# Refining a minibinder against a GCN5-related N-acetyltransferase

The target is a GCN5-related N-acetyltransferase from Cyanophyceae.

Target sequence: MINIIKIDGSDDIRPCLAIRHEVFVLGQNVPLALEVDGLDNQSVHFLLYFDHNPIGTARLRFVNQGQDAKIERVAILSNYRSQGLGKQLMQFILDDLRENDTIKSVVLGAQIQVISFYQSLGFTVYGEVFLEAGIEHQMMRLMLKNAEF

Starting minibinder: ERERERERDFELNRRENIIKELIRLLIVLLEKLEKSDDKEQREKYRKEIREALDQIERALSSSDSHRVRVRIDFF

Structure prediction before any mutation:
């Protein structure tokens, strides 16, 4: 049983932070000083429950003068991976964003090893490979509203 | 000049948010430590608590020349 909720960054996002710490800091050796960047309070957060356990999260910010939504800090606890839960989380976020007429595209920086996952959701790669927290990334984009205007 | 002042204000606000976020994480780690009875797992959480405290201390030290208020909103 999957339940996904949307949380304002000024509300209780501690479950989101706990999942990110487990996945990025402990699991990927991301320095704490890079994981905690001071942007959480002003961000929108998503929390995925599986059988009432908080096991996945993502952070959402608006950039490019509010025209782009940037998805960051996408994390699923290791014991729950490869069960389609990441795709369900992303679909929930994208559906939520499609209801916002001002958002033209969704962007994210994908770790190289998961680019195909985001491609399956309709994202396309752009730009050069870059390092973030010592991990290779590439930017990806999904257009939401360009065809009707 | 005004751009330097705005950059300084942005940096101070960002620093305060980092401290608040670290305090939120510290609370999570303390709860995990309290509920853990495995020695290796407890040591892991103590190390992470120490790292979070070190980062808070660094953020506070870098603002010695400015007033920095940290509000703890965890109730």
């Amino acid at each position: 049983m999957i339940n996904i909720i949307k949380i304002d960054g000024s509300d209780d996002i501690r479950p989101c932070l706990a999942i990110r710490h487990e996945v990025f800091v402990l699991g990927q050796n991301v320095p704490l000083a890079l994981e905690v960047d001071g942007l959480d309070n002003q961000s929108v957060h998503f929390l995925l429950y599986f059988d009432h356990n908080p096991i996945g999260t993502a952070r959402l910010r608006f950039v490019n003068q509010g025209q782009d939504a940037k998805i960051e800090r996408v994390a699923i606890l290791s014991n729950y991976r490869s069960q389609g839960l990441g795709k369900q989380l992303m679909q929930f976020i994208l559906d939520d964003l499609r209801e916002n007429d001002t958002i033209k595209s969704v962007v994210l920086g994908a770790q190289i090893q998961v680019i195909s996952f985001y491609q399956s959701l309709g994202f396309t790669v752009y730009g050069e490979v870059f390092l973030e927290a010592g991990i290779e990334h590439q930017m990806m984009r999904l257009m939401l509203k360009n065809a009707e205007f | 000049e005004r751009e330097r002042e705005r950059e300084r204000d942005f940096e101070l606000n960002r620093r305060e948010n980092i401290i608040k976020e670290l305090i939120r994480l510290l609370i999570v780690l303390l709860e995990k430590l309290e509920k853990s009875d495995d020695k290796e797992q407890r040591e892991k959480y103590r190390k992470e608590i120490r790292e979070a405290l070190d980062q808070i201390e660094r953020a506070l030290s870098s603002s010695d020349s400015h007033r920095v208020r940290v509000r703890i909103d965890f109730f």

All structures here are computed, and every statement about binding rests on a prediction rather than a measurement.

## The first helix and the target's acidic loop

The first candidate makes the swaps E21G, L22P and L29Q in the starting binder, which serves as the baseline. Predicted affinity decreases sharply. In the baseline, binder E21 lies against target V36, G38 and D40 and hydrogen-bonds to the backbone of that loop. Binder L22 rests on target L32 and V36, while binder L29 only grazes target H21.

The candidate cannot be placed on the target with any certainty, so its new contacts are unknown. All three swaps fall in the binder's first helix, where glycine adds flexibility and proline interrupts backbone hydrogen bonding. A destabilized helix is a plausible cause, although no single swap can be blamed. The baseline stands.

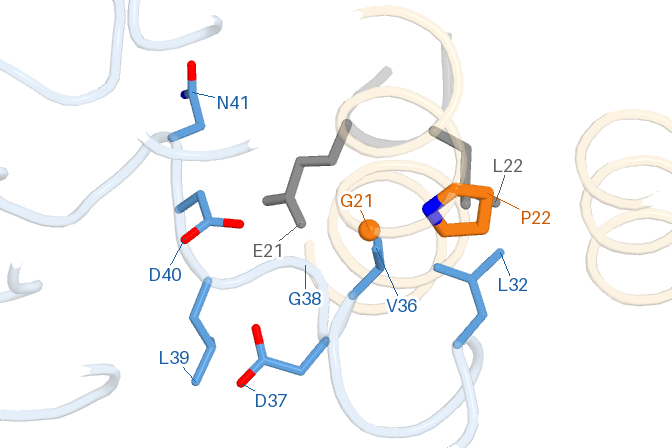
E21G and L22P overlaid on the baseline pose near target L32 and V36 to N41, with old side chains in gray, new ones in orange and target residues in blue. The close-ups each come from a single predicted structure, whose polar contacts are dashed; a bond that most other predictions lack is treated as absent in the text.

The next candidate combines E21K, I27D and E51A, and again there is a large decrease in predicted affinity. Binder E21 sits close to the like charges of target D37 and D40, so lysine might seem a natural replacement. The other swaps, however, put a charge where binder I27 brushes target R14 and shorten E51, which reaches from the second helix to target L32. No reliable bound arrangement emerges to show which change does the harm, and none is kept.

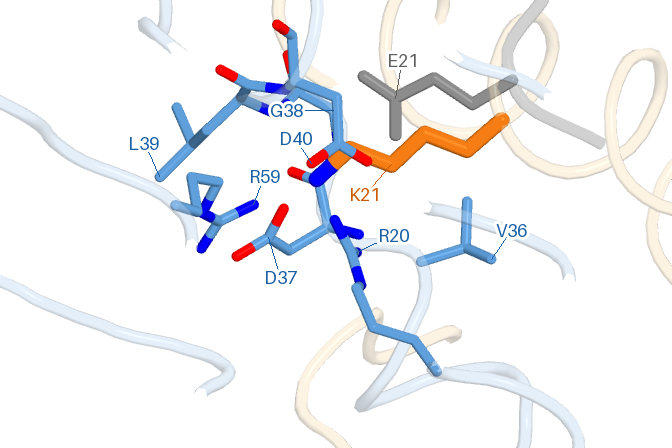
E21K overlaid on the baseline pose, with target R20, R59 and the loop from V36 to D40.

With I18V alone, predicted affinity is essentially unchanged. Binder I18, on the first helix, contacts target D37 and G38. Valine, shorter by one carbon, retains only D37, while elsewhere binder I27 settles against target R14. The extra reach of isoleucine appears to matter little, and with nothing gained the baseline keeps I18.

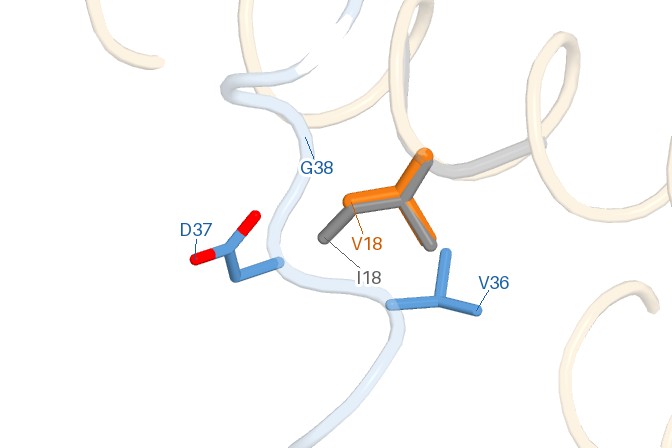
I18V beside target V36, D37 and G38.

The swap K20H also leaves predicted affinity about where it was. Although position 20 belongs to the first helix, neither lysine nor histidine makes a lasting contact with the target, which probably explains the indifference. Binder I27 again meets target R14 without evident benefit. The candidate is set aside.

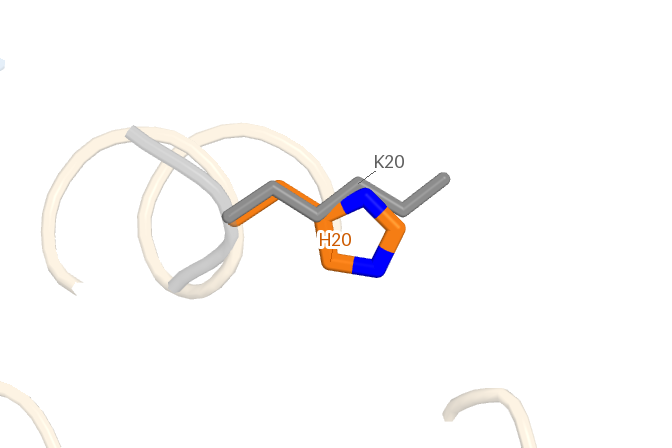
K20H on the binder, with no target residue near enough to be shown.

When E21N is made by itself, predicted affinity increases. The glutamate hydrogen-bonds to the backbone of target G38, L39 and D40, but holds its negative charge near target D37 and D40. Asparagine gives up those bonds, touches target L17 and hydrogen-bonds to target N41. Binder N17 also gains a hydrogen bond to N41, and binder K32 forms a salt bridge with target E22. Meanwhile binder R14 loses contact with target L39, and binder R24 loses its bond to the backbone of target G9.

A reasonable inference is that a compact, neutral side chain suits this acidic loop better than a carboxylate does. A residue can be well supplied with hydrogen bonds and still be worth replacing. E21N is carried forward in the new baseline.

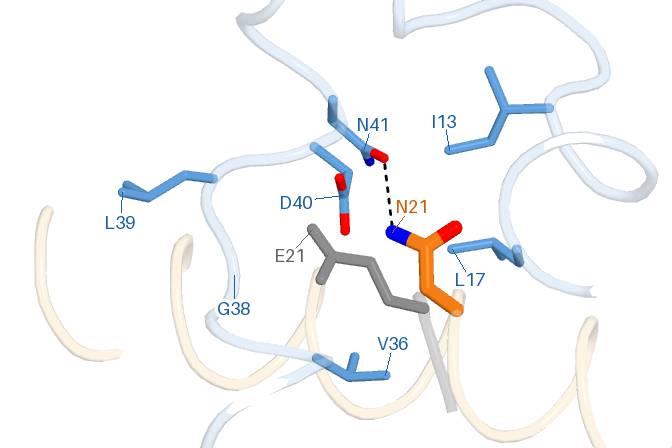
E21N among target I13, L17, V36, G38, L39, D40 and N41.

## The target's helical face and the edge of the loop

Adding R24W, L25Q and Y45R to this baseline brings a steep decrease in predicted affinity. Before the swaps, binder R24 leans on target R14 and binder L25 on target H21, while Y45, in the binder's second helix, has no persistent partner on the target. Afterward, the binder has no dependable placement. A bulky ring at 24 or a polar amide at 25 could spoil the fit, and losing the tyrosine could disturb the binder's own fold, but these possibilities cannot be separated. All three swaps are dropped.

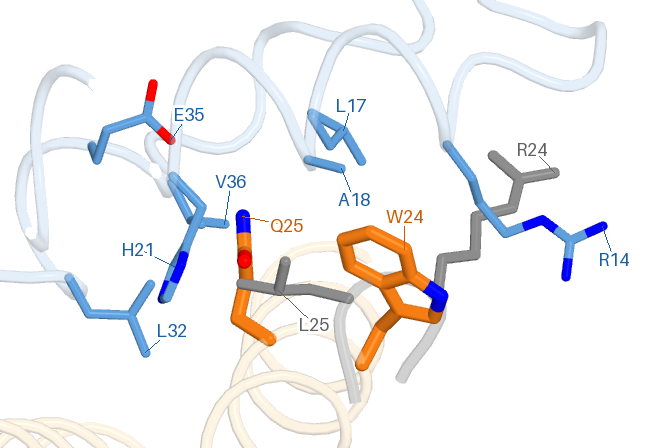
R24W and L25Q with target R14, L17, A18, H21, L32, E35 and V36.

For the candidate carrying K32F, E48L and E51D, predicted affinity also decreases greatly. Phenylalanine at binder position 32 trades the salt bridge to target E22 for contact with target A18. On the second helix, L48 still lies against target H21 and L26 but cannot make the glutamate's hydrogen bond to H21. Binder D51 preserves the contact with target L32, and binder R14 regains target L39.

The lost polar interactions are the likeliest explanation, though their separate costs are unknown. Nonpolar contact does not necessarily make up for a well-placed hydrogen bond or charge pair. The baseline is retained.

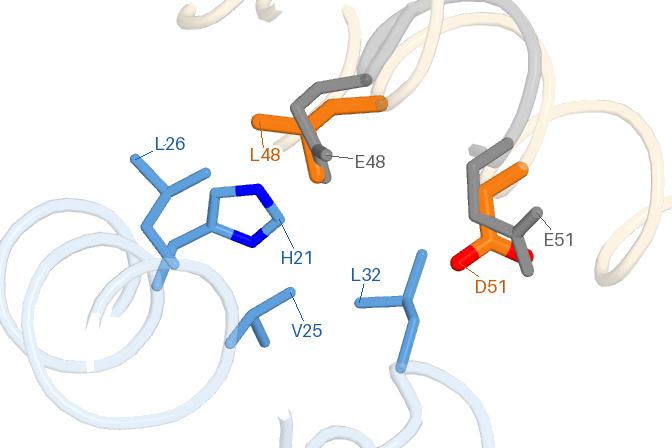
E48L and E51D facing target H21, V25, L26 and L32.

The single swap N21W causes a large decrease in predicted affinity. Asparagine touches target L17 and hydrogen-bonds to target N41, whereas tryptophan spreads over target I13, L17, D40 and N41 without that bond. Contacts also appear between binder R14 and target L39, and between binder L25 and target L32. Broader contact therefore need not mean a better fit. The large ring may crowd the junction of helix and loop, or shield polar groups from water without offering them partners. N21 stays.

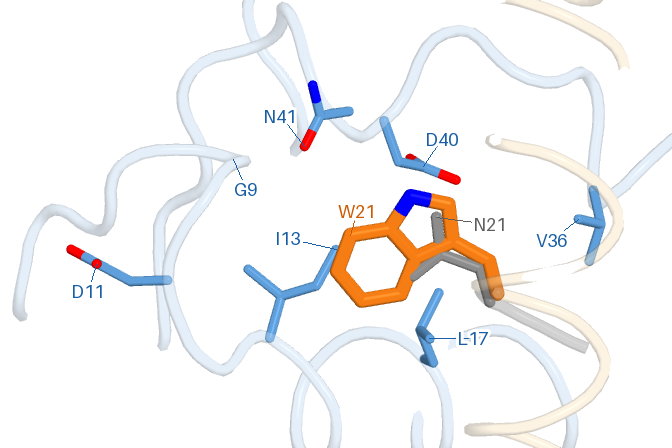
N21W surrounded by target G9, D11, I13, L17, V36, D40 and N41.

S63R makes no appreciable difference to predicted affinity. The position lies in a binder loop, and neither side chain engages the target consistently. The salt bridge between binder K32 and target E22 disappears in this model, which suggests that it contributes little. The swap is not adopted.

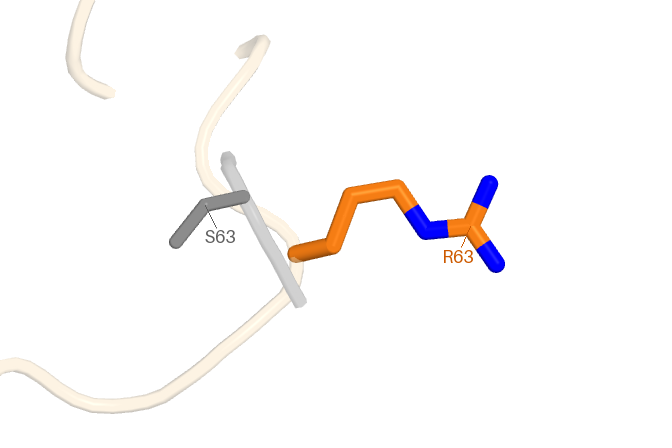
S63R on the binder, with no target residue within drawing distance.

With I18M, predicted affinity holds roughly steady. Methionine reaches target V36 in place of the D37 and G38 touched by isoleucine, and binder R14 picks up target L39. Taken with the earlier valine, this suggests that position 18 accepts several nonpolar shapes against the loop. Isoleucine remains in the baseline.

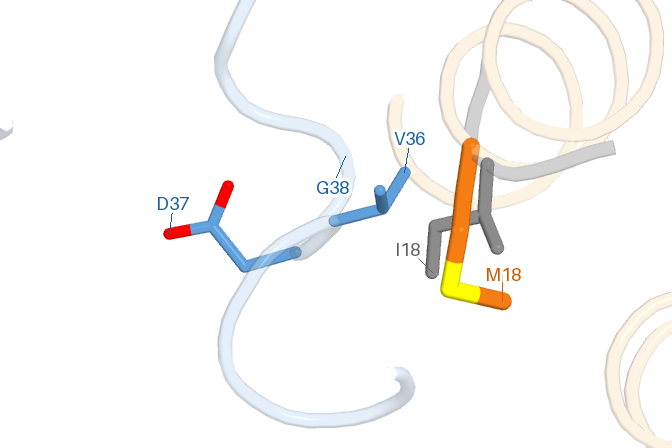
I18M next to target V36, D37 and G38.

The next candidate carries V28Q, and its predicted affinity decreases markedly. In the baseline, binder V28 sits on the first helix against target R14. Glutamine keeps that contact and adds a hydrogen bond to the same residue's backbone, while binder N17 loses its bond to target N41. The site seems to prefer a small nonpolar group. A longer amide must shed water and find room against the target helix, and its new bond may not repay those costs. Valine is kept.

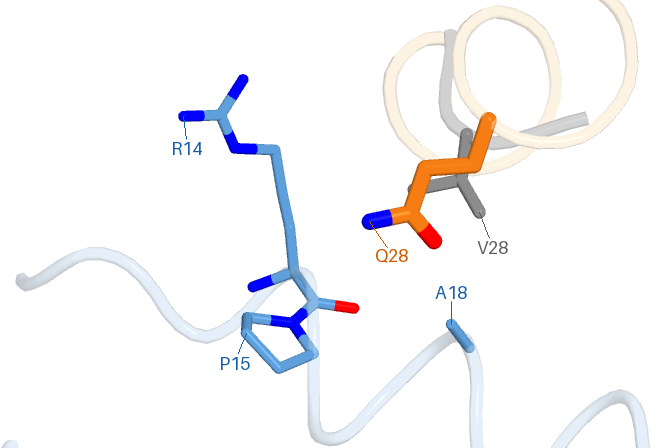
V28Q against target R14, P15 and A18.

Together, N17S, N21G and L29F leave predicted affinity about level with the baseline. Binder S17 still touches target G38, but the hydrogen bonds from positions 17 and 21 to target N41 are gone, and G21 only skims target L17 and V36. The salt bridge from binder K32 is lost too. In exchange, binder F29 makes fuller contact with target H21 than leucine does, binder L25 reaches target L17, and binder R24 bonds again to the backbone of target G9.

Gains may offset losses here, or position 21 may depend more on avoiding charge and bulk than on bonding to N41. The tolerance of glycine also makes E21G a less likely culprit in the first candidate. The baseline does not change.

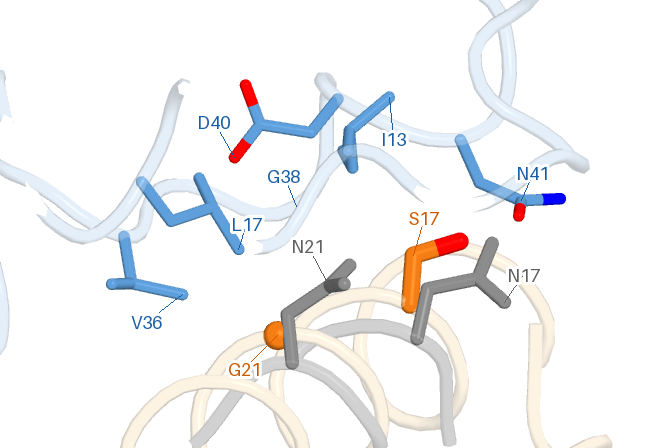
N17S and N21G near target I13, L17, V36, G38, D40 and N41.

## The middle of the first helix and its surroundings

A candidate with N13K, K20H and R24L shows an increase in predicted affinity. Binder position 13 has no stable target contact before or after, and position 20 only brushes target N41 in either form. At position 24, arginine contacts target R14, while leucine lies against both R14 and L17 of the target. Binder N17 loses its hydrogen bond to target N41, and binder N21 no longer rests on target L17.

R24L is the most plausible contributor, since it removes a positive charge beside a target arginine and offers nonpolar surface to a target leucine. K20H was also neutral when tried alone on the starting design. Still, no candidate isolates R24L, so the gain belongs to the group, and all three swaps enter the baseline.

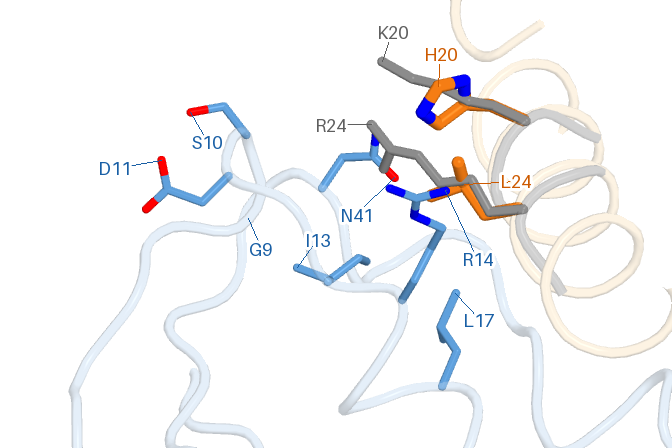
R24L and K20H with target G9, S10, D11, I13, R14, L17 and N41.

Against this baseline, I18V, E43K and D73G produce no clear change in predicted affinity. As before, valine at binder position 18 keeps target D37 and lets go of G38, and this time binder R14 gains target L39. Position 43 in the second helix and position 73 in a binder loop make no regular contact with the target in either form, which may be why their changes in charge pass unnoticed. None of these swaps is carried forward.

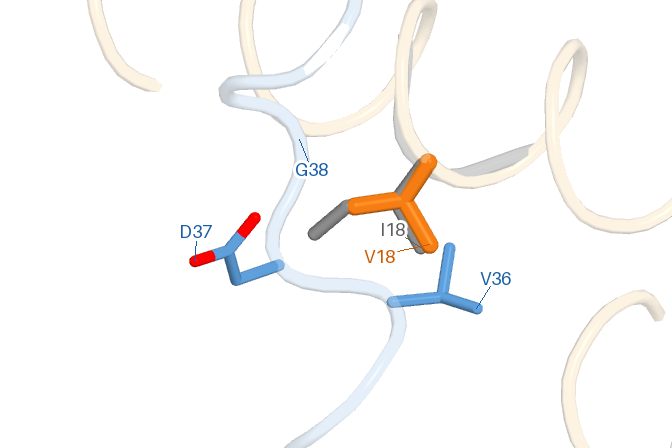
I18V alongside the target loop residues V36, D37 and G38.

Combining L25M, E57R and R71V decreases predicted affinity. Binder L25 contacts target H21, and methionine extends that reach to target L17 and L32. Binder positions 57 and 71 have no settled target partner before or after. Elsewhere, binder R14 gains target L39, binder L24 gains target I13, and binder N17 recovers its bond to target N41, but binder Q55 loses target L32. Suspicion falls on L25M as the only swap at the interface, although this candidate cannot establish that. The baseline is kept.

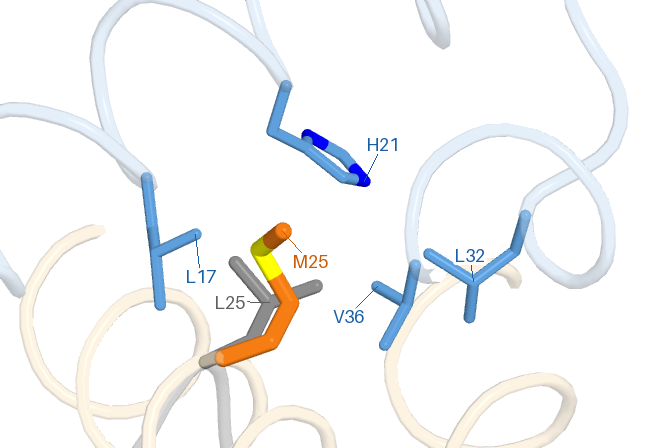
L25M, from the three-swap candidate, among target L17, H21, L32 and V36.

When L25M is the only swap, predicted affinity again decreases, so methionine is sufficient to cause a loss. It once more spans target L17, H21 and L32, and binder Q55 once more parts from target L32. Binder L24 gains target I13, binder L29 gains target H21, and binder E31 forms a salt bridge with target R14, yet these additions do not compensate. The longer, more flexible side chain may cost more to hold in place, or may shift the second helix's seating on the target. Leucine stays.

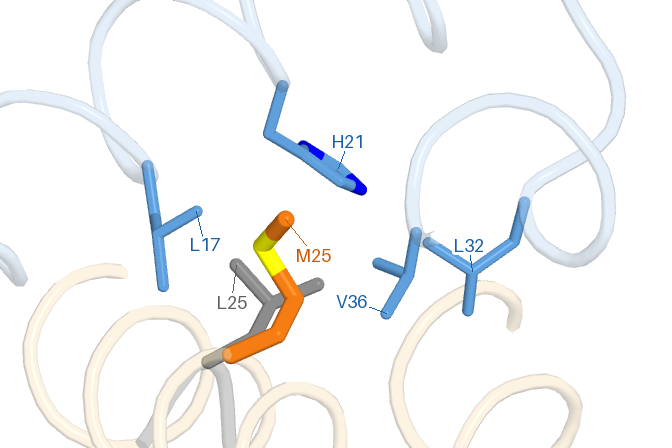
L25M as a single swap, with target L17, H21, L32 and V36.

## The interface as a whole

The best design overall carries N13K, K20H, E21N and R24L. Its predicted affinity is higher than that of the starting binder, and its interface is modelled with confidence.

Final minibinder: ERERERERDFELKRRENIIHNLILLLIVLLEKLEKSDDKEQREKYRKEIREALDQIERALSSSDSHRVRVRIDFF

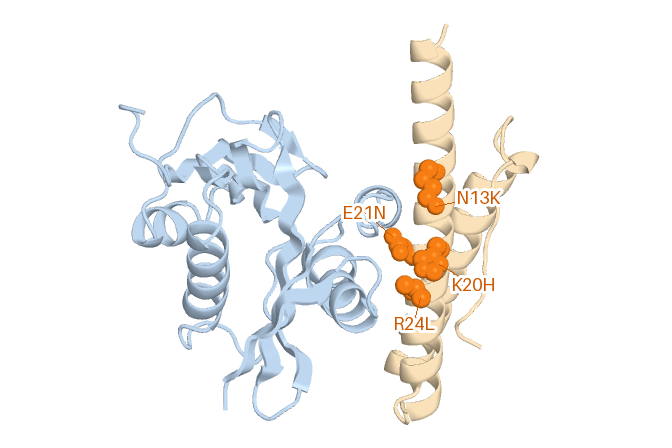
The whole final complex, with the target in pale blue, the binder in pale orange and the side chains that differ from the start as orange spheres.

The predictions favor a binder whose first helix spans the target's acidic loop and the neighboring helical face. At the loop, binder R14 hydrogen-bonds to the backbone of target D37, binder N17 and I18 cover target G38, and binder L22 bridges target L32 and V36. Position 18 tolerates isoleucine, valine or methionine. Position 21 is more selective and does best small and neutral, as with the asparagine that bonds to target N41. Glutamate fares worse there, and tryptophan much worse.

Along the helical face, the favored side chains are aliphatic and modest in size: binder L24 against target R14 and L17, binder L25 against target H21, and binder V28 against target R14 and A18. From the second helix, K44 and E48 meet target L26, E48 hydrogen-bonds to target H21, and E51 and Q55 lie on target L32. Keeping L24 and E48 appears prudent, though the evidence for each comes from combined swaps.

The predictions argue against methionine at 25, glutamine at 28 and, less directly, proline within the first helix. They show no clear benefit from swaps away from the interface. Above all, they favor side chains that match each site in size and polarity over larger ones that merely touch more of the target.